Engineer: The target is a type II toxin-antitoxin system PemK/MazF family toxin from Halosimplex: MSEHLRCEVVTHPAIFQSYNRPYVIVSQSANPDYPDQQIALGISTTNAQDSIPISADDWEVGQLSKQSYIVPRYPTVLSATNINHTVGALSQQVVDEAVEALSETIGYS

The starting design is this antibody Fv: VH: QVQLQQWGAGLLKPSETLSLTCGVYGESFSGYFWSWVRQPPGKRLEWIGEINDGGTTNYHPSLKSRVTISLDMSKNQFSLNLTSVTAADTAVYFCARFSEYYQDGSDPWGQGTLVTVSS VL: DIQMTQSPSFVSASVGDRVTITCRASQGIGYLLAWYQQKPGKAPKLVIYAANKLASGVPSRFSGSGSGTEFTLTISSLQPEDFATYYCQHDSNITSFGQGTKLEIK

Co-folded model of the target and the binder:
Amino acid sequence: MSEHLRCEVVTHPAIFQSYNRPYVIVSQSANPDYPDQQIALGISTTNAQDSIPISADDWEVGQLSKQSYIVPRYPTVLSATNINHTVGALSQQVVDEAVEALSETIGYS
Amino acid sequence: QVQLQQWGAGLLKPSETLSLTCGVYGESFSGYFWSWVRQPPGKRLEWIGEINDGGTTNYHPSLKSRVTISLDMSKNQFSLNLTSVTAADTAVYFCARFSEYYQDGSDPWGQGTLVTVSS
Amino acid sequence: DIQMTQSPSFVSASVGDRVTITCRASQGIGYLLAWYQQKPGKAPKLVIYAANKLASGVPSRFSGSGSGTEFTLTISSLQPEDFATYYCQHDSNITSFGQGTKLEIK
């Protein structure tokens, strides 16, 4: 089992879908009771109102093929065994921005 | 089983508008880009552009000023309009489905339509 | 504006041969590459996606490798039905195809 770290971008099956989508890992560590699991935000090619655009400068390593957006409204739990492959990693700054947007969406203050 | 079937007029005069439609059978539009690709006789495949169900379009820069790709969710169809055609636009035109981010091992294509622009 | 260059342009080979086709990208594209097979008069068919993943229904004699700027498609034991033109493809905001490699059976 490979360990996946915060800011890594991975591909994983979408919830209720037969196809994989990219996700950015936002949890600091794996779930201690289920070390296979991580919390992530979805990435989309659609520029929705609350989405965070990913620029070339936001990539520490790797890239996605399409202009892409972190979608704070798509939080999910990923299983490492279902990860298709690792795309790369985003900067801490853009991931923190996305987590802040998620916090606003779920009403944390 | 996903099938793409395409139709439209195959013989045009210079300056006319090429209009092709691709019907999608057996699956929803989500998770994919819906694309048009052409192949001039004896030449390589040339990508024209694409659309997704969120309305995002990408067009090849050399064609951008003449191309419109549209998607009609209610009819399960997407279309290509290419204005101001010339003989250089003579090609077989294909519609195709491509997965976003290389995430699916199946990319169905339409049967192809030969479009000839007379001089 | 990423250019995809294939080599060789043409291969003549016998049934049972191992065939390798190369594709080079003008800049780094990670694993973002596919290979398509096209027979005369037909639409292209996906063979390899994400550089090294086998498409649905494609025989295991096909394999892909590479990352960054250099990629290969290998057919480990050529069969008569493998006669076709092969294209590499990079799908980004602008999709690029290589110029093609025509594989003919001797």

How does it sit?

Analyst: Every structure and effect here is computed, by comparing predicted interfaces, rather than measured. Numbering is sequential along each chain. I call binder residues heavy or light; the rest are the target's.

In CDR-H3, heavy Y101 lies against P22, T45 and L64 and hydrogen-bonds to S68, heavy E100 pairs with R21, and heavy Q103 touches T11 and N20. Heavy N52 and T56 hydrogen-bond to T45, while heavy F33 rests against T45 and K66. The light chain follows the loop from Q63 to Q67, where K66 forms salt bridges with heavy E50 and light D91.

Engineer: Is light G30A+L32Y+S92K+N93D predicted to strengthen or weaken binding?

Analyst: To weaken it greatly, so the starting design remains the parent, our best so far. Originally, light G30 grazes Q63, light L32 covers Q63 and S65, and light S92 and N93 bond to the loop's backbone. The variant has no reliable pose. A lysine near K66 might be repelled, but no mutation can be singled out.

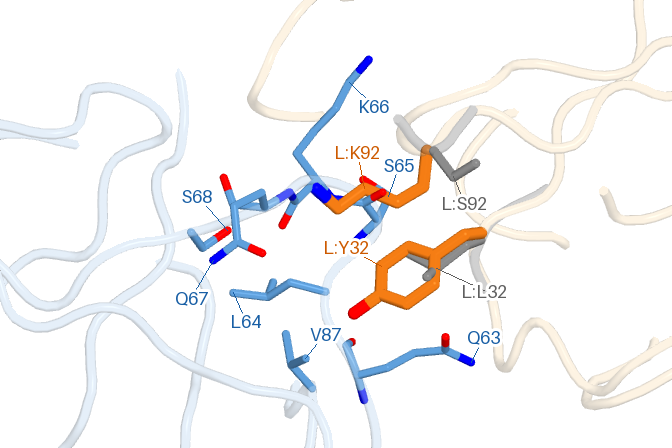
Light L32Y and S92K overlaid on the parent's pose beside Q63 to S68, with old side chains gray, new ones orange and target residues blue. Each close-up shows one of several predicted models, with close polar atoms joined by dashes; some don't hold up in repeat predictions, and the text doesn't count them.

Engineer: How does heavy G31P+F33K affect the favourability of binding?

Analyst: It goes far down in the prediction, and the pose is uncertain. Heavy G31 in the parent skims Y19 and R21. Proline restricts that CDR-H1 backbone, while lysine replaces the ring beside K66 with a like charge; either could hurt.

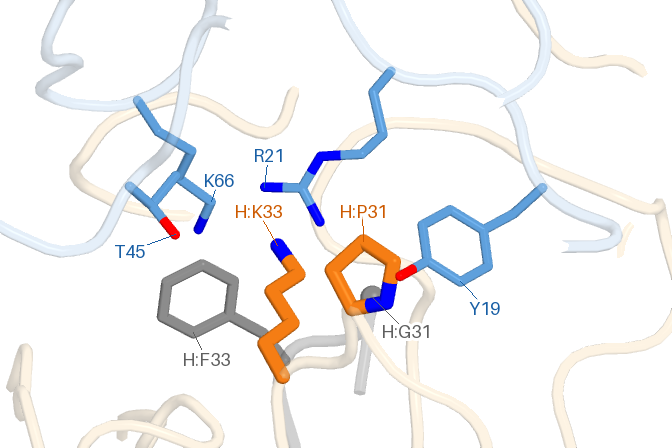
Heavy G31P and F33K overlaid on the parent's pose, with Y19, R21, T45 and K66.

Engineer: True or false: heavy Y32R+Y102Q strengthens predicted binding.

Analyst: False; it is essentially unchanged, and the parent stays. Heavy R32 reaches and hydrogen-bonds to Y19, where the tyrosine had no lasting contact, and heavy Q102 gives up a faint touch on S65. Heavy N52 and T56 lose their bonds to T45, so gains and losses may cancel.

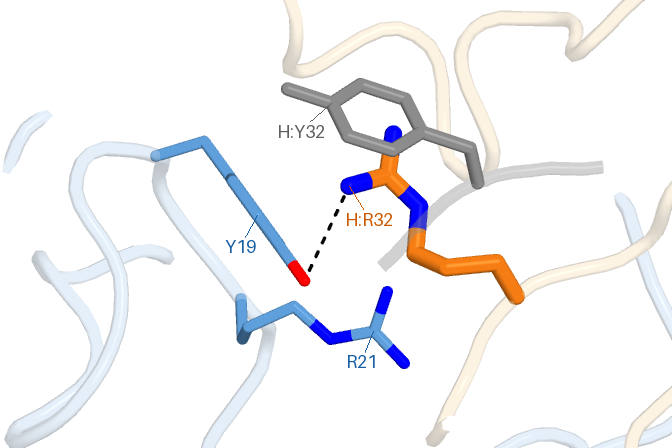
Heavy Y32R with Y19 and R21.

Engineer: Does heavy E50Y + light I29L lose or gain affinity?

Analyst: It loses a great deal of predicted affinity, with no dependable pose. Light I29 only brushes Q63, whereas heavy E50 in CDR-H2 neutralises K66. Trading that carboxylate for a bulky ring is the likelier cause, though it isn't tested alone.

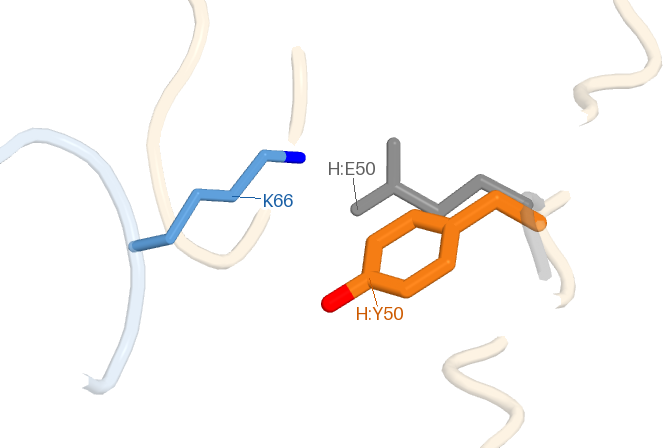
Heavy E50Y overlaid on the parent's pose, with K66.

Engineer: Say what heavy E100D+Q103L + light L32Y+N52D does to the interaction.

Analyst: It is predicted to tighten it, and this becomes the parent. Light Y32 in CDR-L1 keeps leucine's contacts, adds L64 and hydrogen-bonds to the Q63 backbone. Heavy L103 extends across the strands from T11 and N20 to R21, plausibly suiting their side-chain carbons. The shorter heavy D100 keeps a hydrogen bond to T45 but drops the R21 salt bridge, and light D52 stays off the target. Heavy N52 also gains a bond to T46. The credit belongs to the combination.

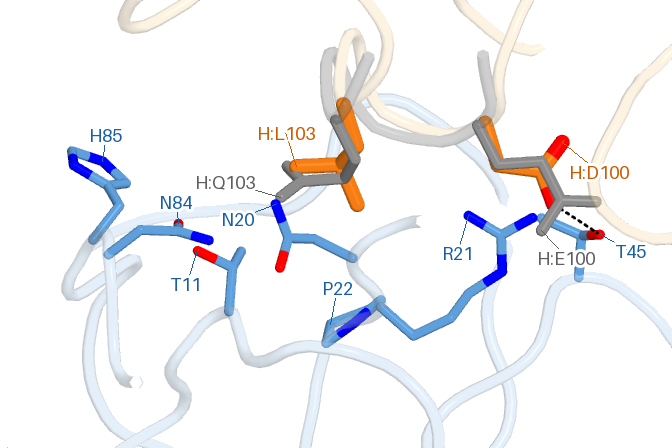
Heavy Q103L and E100D with T11, N20, R21, P22 and T45.

Engineer: Does heavy F33W + light Y32L give the target a stronger partner?

Analyst: No, a weaker one in the model. Light L32 has no hydroxyl and loses Q63. Heavy W33 keeps K66 but leaves T45, and heavy N52 and T56 let go of T45 and T46, perhaps displaced by the larger ring.

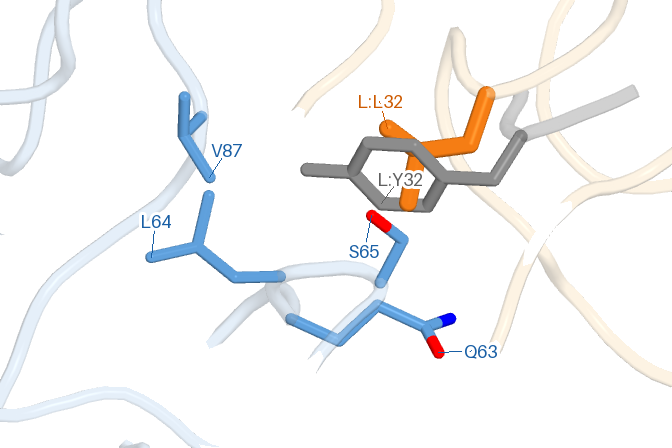
Light Y32L with Q63, L64 and S65.

Engineer: Is heavy Y101R + light Y32V expected to strengthen or weaken binding?

Analyst: To weaken it sharply. Heavy R101 holds none of the tyrosine's contacts, and light V32 loses L64 and the Q63 backbone bond. The binder shifts, breaking the heavy N52 and T56 bonds. I infer that the surface formed by P22, T45 and L64 suits a flat ring better than a flexible cation.

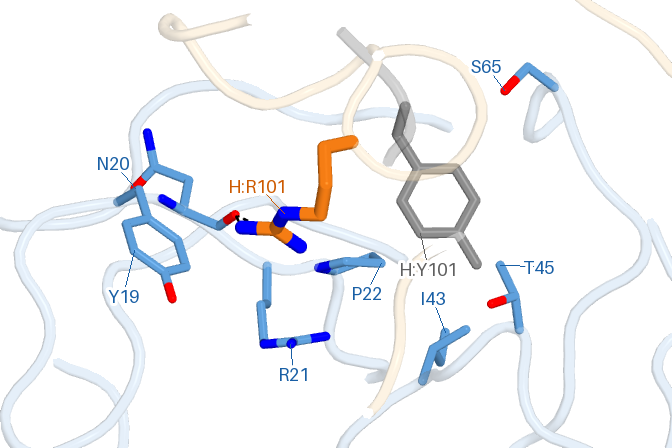
Heavy Y101R with R21, P22, I43 and T45.

Engineer: What happens to the favourability of binding with heavy L103Y + light Y32G?

Analyst: The prediction has it falling steeply. Heavy Y103 only grazes N20, where leucine spanned T11, N20 and R21, and light G32 has no side chain to cover Q63 to S65. With both patches uncovered the pose moves, and new contacts at L64, Y19 and N84 evidently don't compensate.

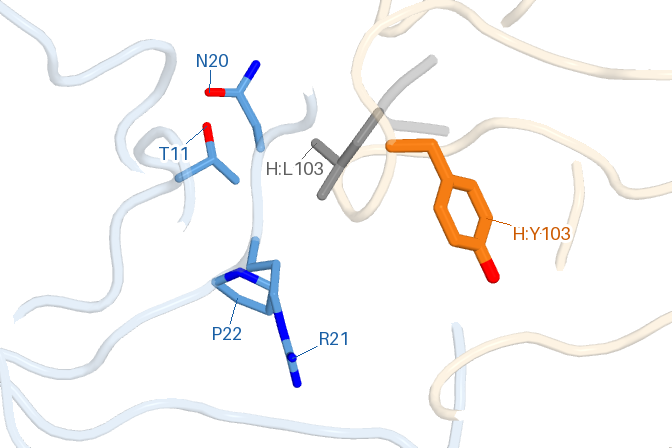
Heavy L103Y with T11, N20, R21 and P22.

Engineer: True or false: heavy Y32K + light Y31M+Y32W+S92R strengthens binding.

Analyst: False; modelled binding gets weaker. Heavy K32 gains a hydrogen bond to Y19, and light R92 adds one to Q63. But light W32 loses Q63, light M31 abandons the tyrosine's bond to H85, and heavy N52 and T56 release T45 and T46. The new bonds apparently don't repay those losses.

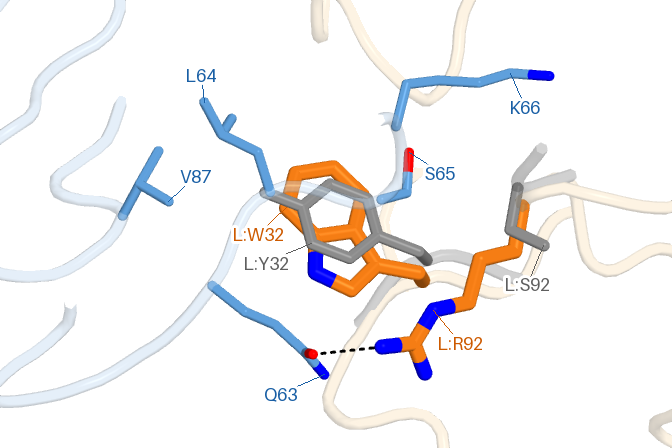
Light Y32W and S92R with Q63, L64, S65 and K66.

Engineer: On the current parent, does heavy G31P+F33K lose or gain affinity?

Analyst: It is again predicted to lose heavily, with no trustworthy pose. The parent's other changes don't rescue it, which fits a need for flexible heavy G31, for the heavy F33 ring against T45 and K66, or for both.

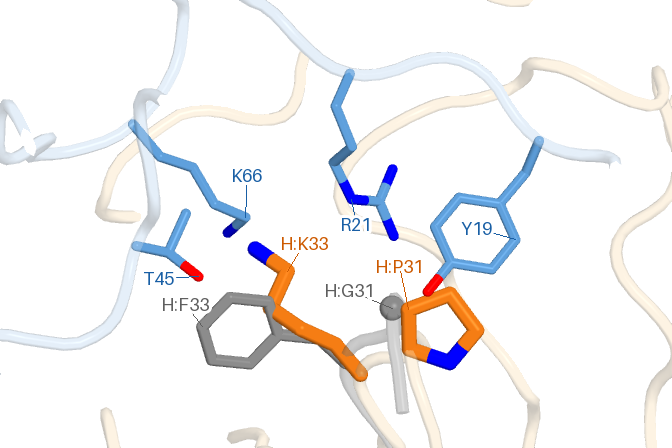
Heavy G31P and F33K superimposed on the parent's pose near Y19, R21, T45 and K66.

Engineer: What does heavy D107G + light S92A do to the interaction?

Analyst: It tightens the modelled interaction, giving a new parent. Light A92 in CDR-L3 keeps the bond to K66, which uses the backbone and needs no serine hydroxyl. Heavy 107 stays off the target, but heavy D104 now meets Y19 and bonds to the N20 backbone, and heavy Y101 reaches K66, while light Y31 stops resting against H85. Glycine may let CDR-H3 settle differently, though neither mutation is isolated.

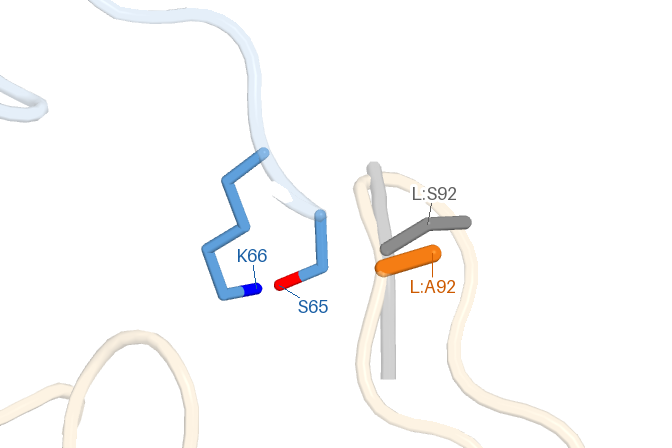
Light S92A with S65 and K66.

Engineer: Is light Y32F+D91R a stronger partner for the target?

Analyst: No, it is predicted to be much weaker. Light F32 still covers Q63 to S65 but lacks the hydroxyl for the Q63 backbone. Light R91 bonds to S65 through its backbone, yet puts a positive charge beside K66 in place of a salt bridge. Repulsion probably contributes.

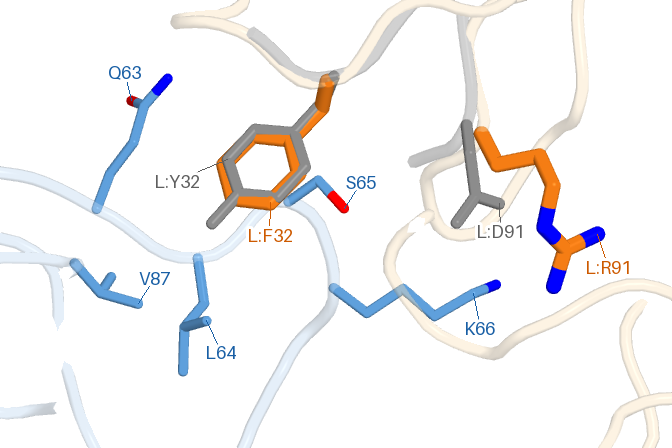
Light Y32F and D91R with Q63, L64, S65 and K66.

Engineer: Should heavy S30G + light Y32N+D91S+N93L strengthen or weaken binding?

Analyst: It is predicted to weaken it severely. Light N32 and S91 merely brush S65, giving up the Q63 bond and K66 salt bridge, and light L93 loses the bond to the Q67 backbone. Heavy G30 drops faint contacts with Q17 and Y19. The pose shifts, probably because several holds on one loop vanish together.

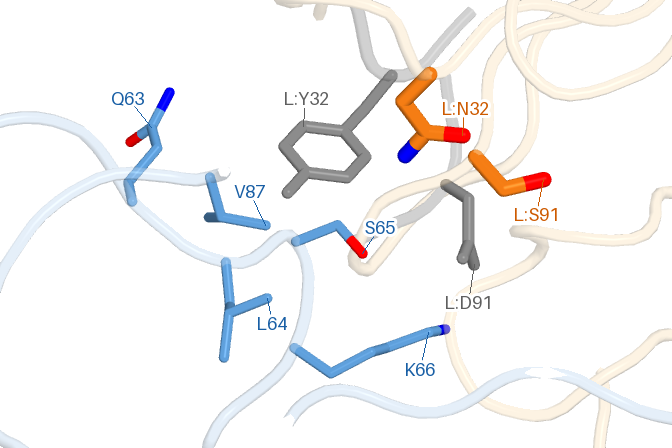
Light Y32N and D91S with Q63, L64, S65 and K66.

Engineer: How is the favourability of binding affected by heavy N52R + light I29H?

Analyst: It drops a long way in the model. Light H29 grazes Q63, as isoleucine did. Heavy R52 bonds to T45 but not T46, and heavy T56 loses the T45 backbone. Compact asparagine seems better sized to bridge the adjacent threonines.

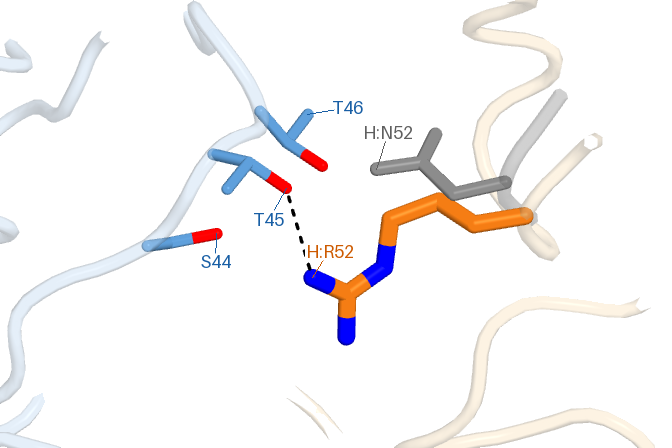
Heavy N52R with S44, T45 and T46.

Engineer: True or false: heavy S30H+N52I+G54R + light A92F improves binding.

Analyst: False; predicted binding gets far weaker. The side chain of heavy I52 cannot hydrogen-bond to T45 or T46, although heavy R54 now leans on T46; heavy H30 remains marginal. Light F92 touches Q63 and S65 but loses the K66 bond, while light D91 loses its salt bridge and light N93 its Q67 bond. The ring may be prying CDR-L3 away.

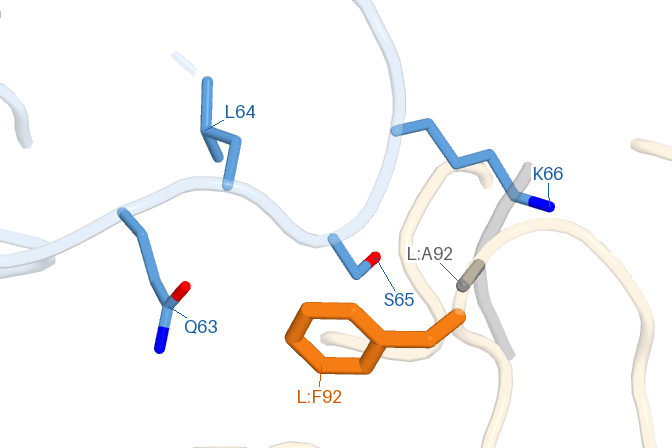
Light A92F with Q63, L64, S65 and K66.

Engineer: Does heavy S30I+T56V+D100N + light Y31M lose or gain affinity?

Analyst: It loses predicted affinity. Heavy V56 resembles threonine in shape but has no hydroxyl, exchanging the T45 backbone bond for simple contact with T46. The other mutations alter only glancing contacts, although heavy N100 removes a charge and heavy L103 slips off N20. The missing hydroxyl is one plausible cause.

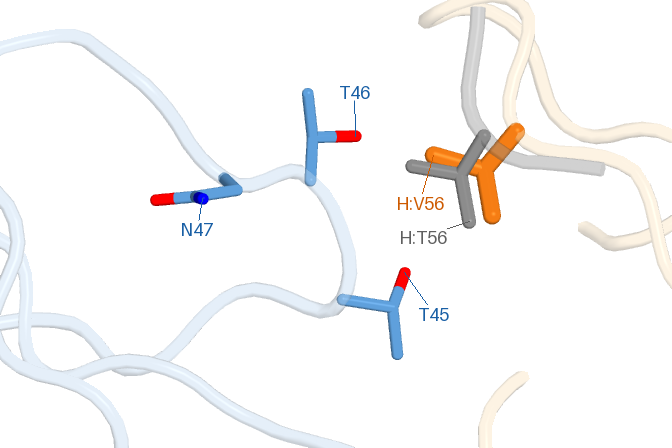
Heavy T56V with T45, T46 and N47.

Engineer: Say what heavy S30D+L103F does to the interaction.

Analyst: It loosens it markedly in the prediction. Yet heavy D30 turns a faint touch on Y19 into a hydrogen bond, and heavy F103 keeps leucine's contacts while adding P22 and V87. The contacts don't explain this result.

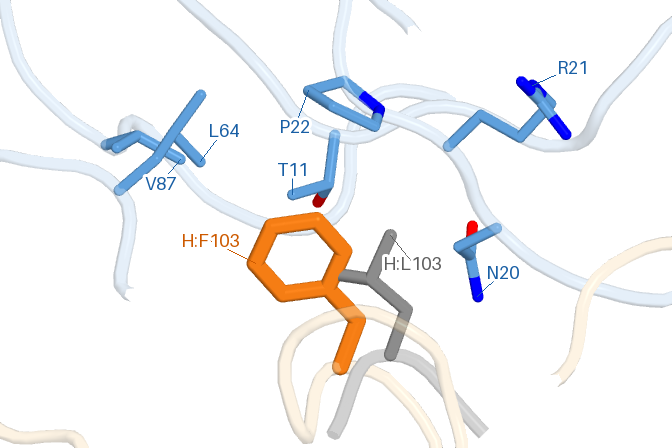
Heavy L103F with T11, N20, R21, P22 and V87.

Engineer: Does heavy Y102Q + light Y31K give the target a stronger partner?

Analyst: Yes, a stronger one as modelled, and it becomes the parent. Heavy 102 has no lasting contact before or after, and light K31 gives up a slight touch on V87, so these contacts offer no explanation. Heavy Y102Q earlier appeared in a neutral pair, which doesn't establish which mutation helps here.

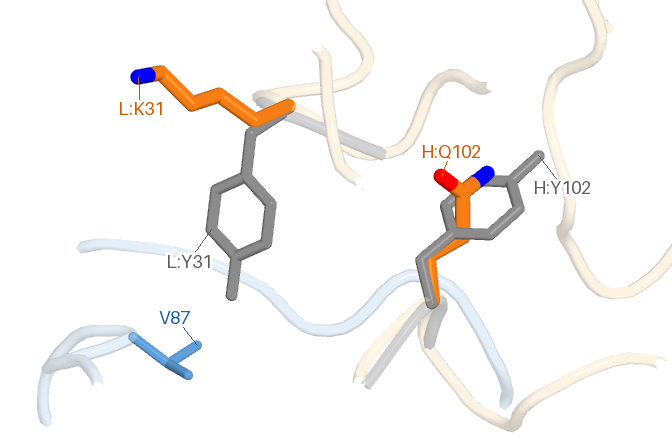
Light Y31K and heavy Y102Q with V87.

Engineer: Which design is best overall?

Analyst: That one, carrying heavy E100D+Y102Q+Q103L+D107G + light Y31K+L32Y+N52D+S92A: VH: QVQLQQWGAGLLKPSETLSLTCGVYGESFSGYFWSWVRQPPGKRLEWIGEINDGGTTNYHPSLKSRVTISLDMSKNQFSLNLTSVTAADTAVYFCARFSDYQLDGSGPWGQGTLVTVSS VL: DIQMTQSPSFVSASVGDRVTITCRASQGIGKYLAWYQQKPGKAPKLVIYAADKLASGVPSRFSGSGSGTEFTLTISSLQPEDFATYYCQHDANITSFGQGTKLEIK

It is predicted to bind far better than the start, with a confidently modelled interface. Heavy D100 now forms a salt bridge with R21, heavy S30 and Y32 lie against Y19, and light D91 bonds to S65 through its backbone rather than pairing with K66.

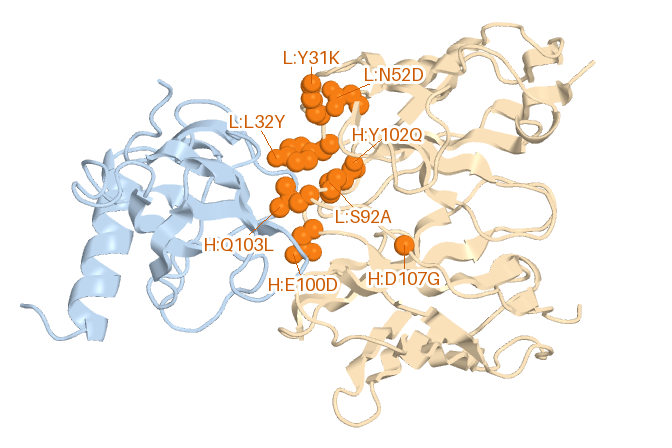
The whole final complex, target pale blue and binder pale orange, with side chains that differ from the start as orange spheres.

Engineer: What does this target want from a binder?

Analyst: The predictions favor a close hold on its loops, with CDR-H3 lying across its strands. Around K66, they favor acids at heavy 50 and light 91 and phenylalanine at heavy 33. T45 and T46 suit short polar side chains, heavy N52 and T56. Tyrosines at heavy 101 and light 32 combine ring packing with hydrogen bonds to S68 and the Q63 backbone. Along the strands, the favored set is leucine at heavy 103, an acid at heavy 100 for R21, and heavy D104 for N20. Light 92 does best small, with light N93 holding the Q67 backbone.

Because mutations always come in groups, each preference is an inference. The predictions disfavor positive charge beside K66, aromatic rings at heavy 103, bulk at light 92, and extra contacts gained at the expense of the hydrogen bonds to T45 and T46.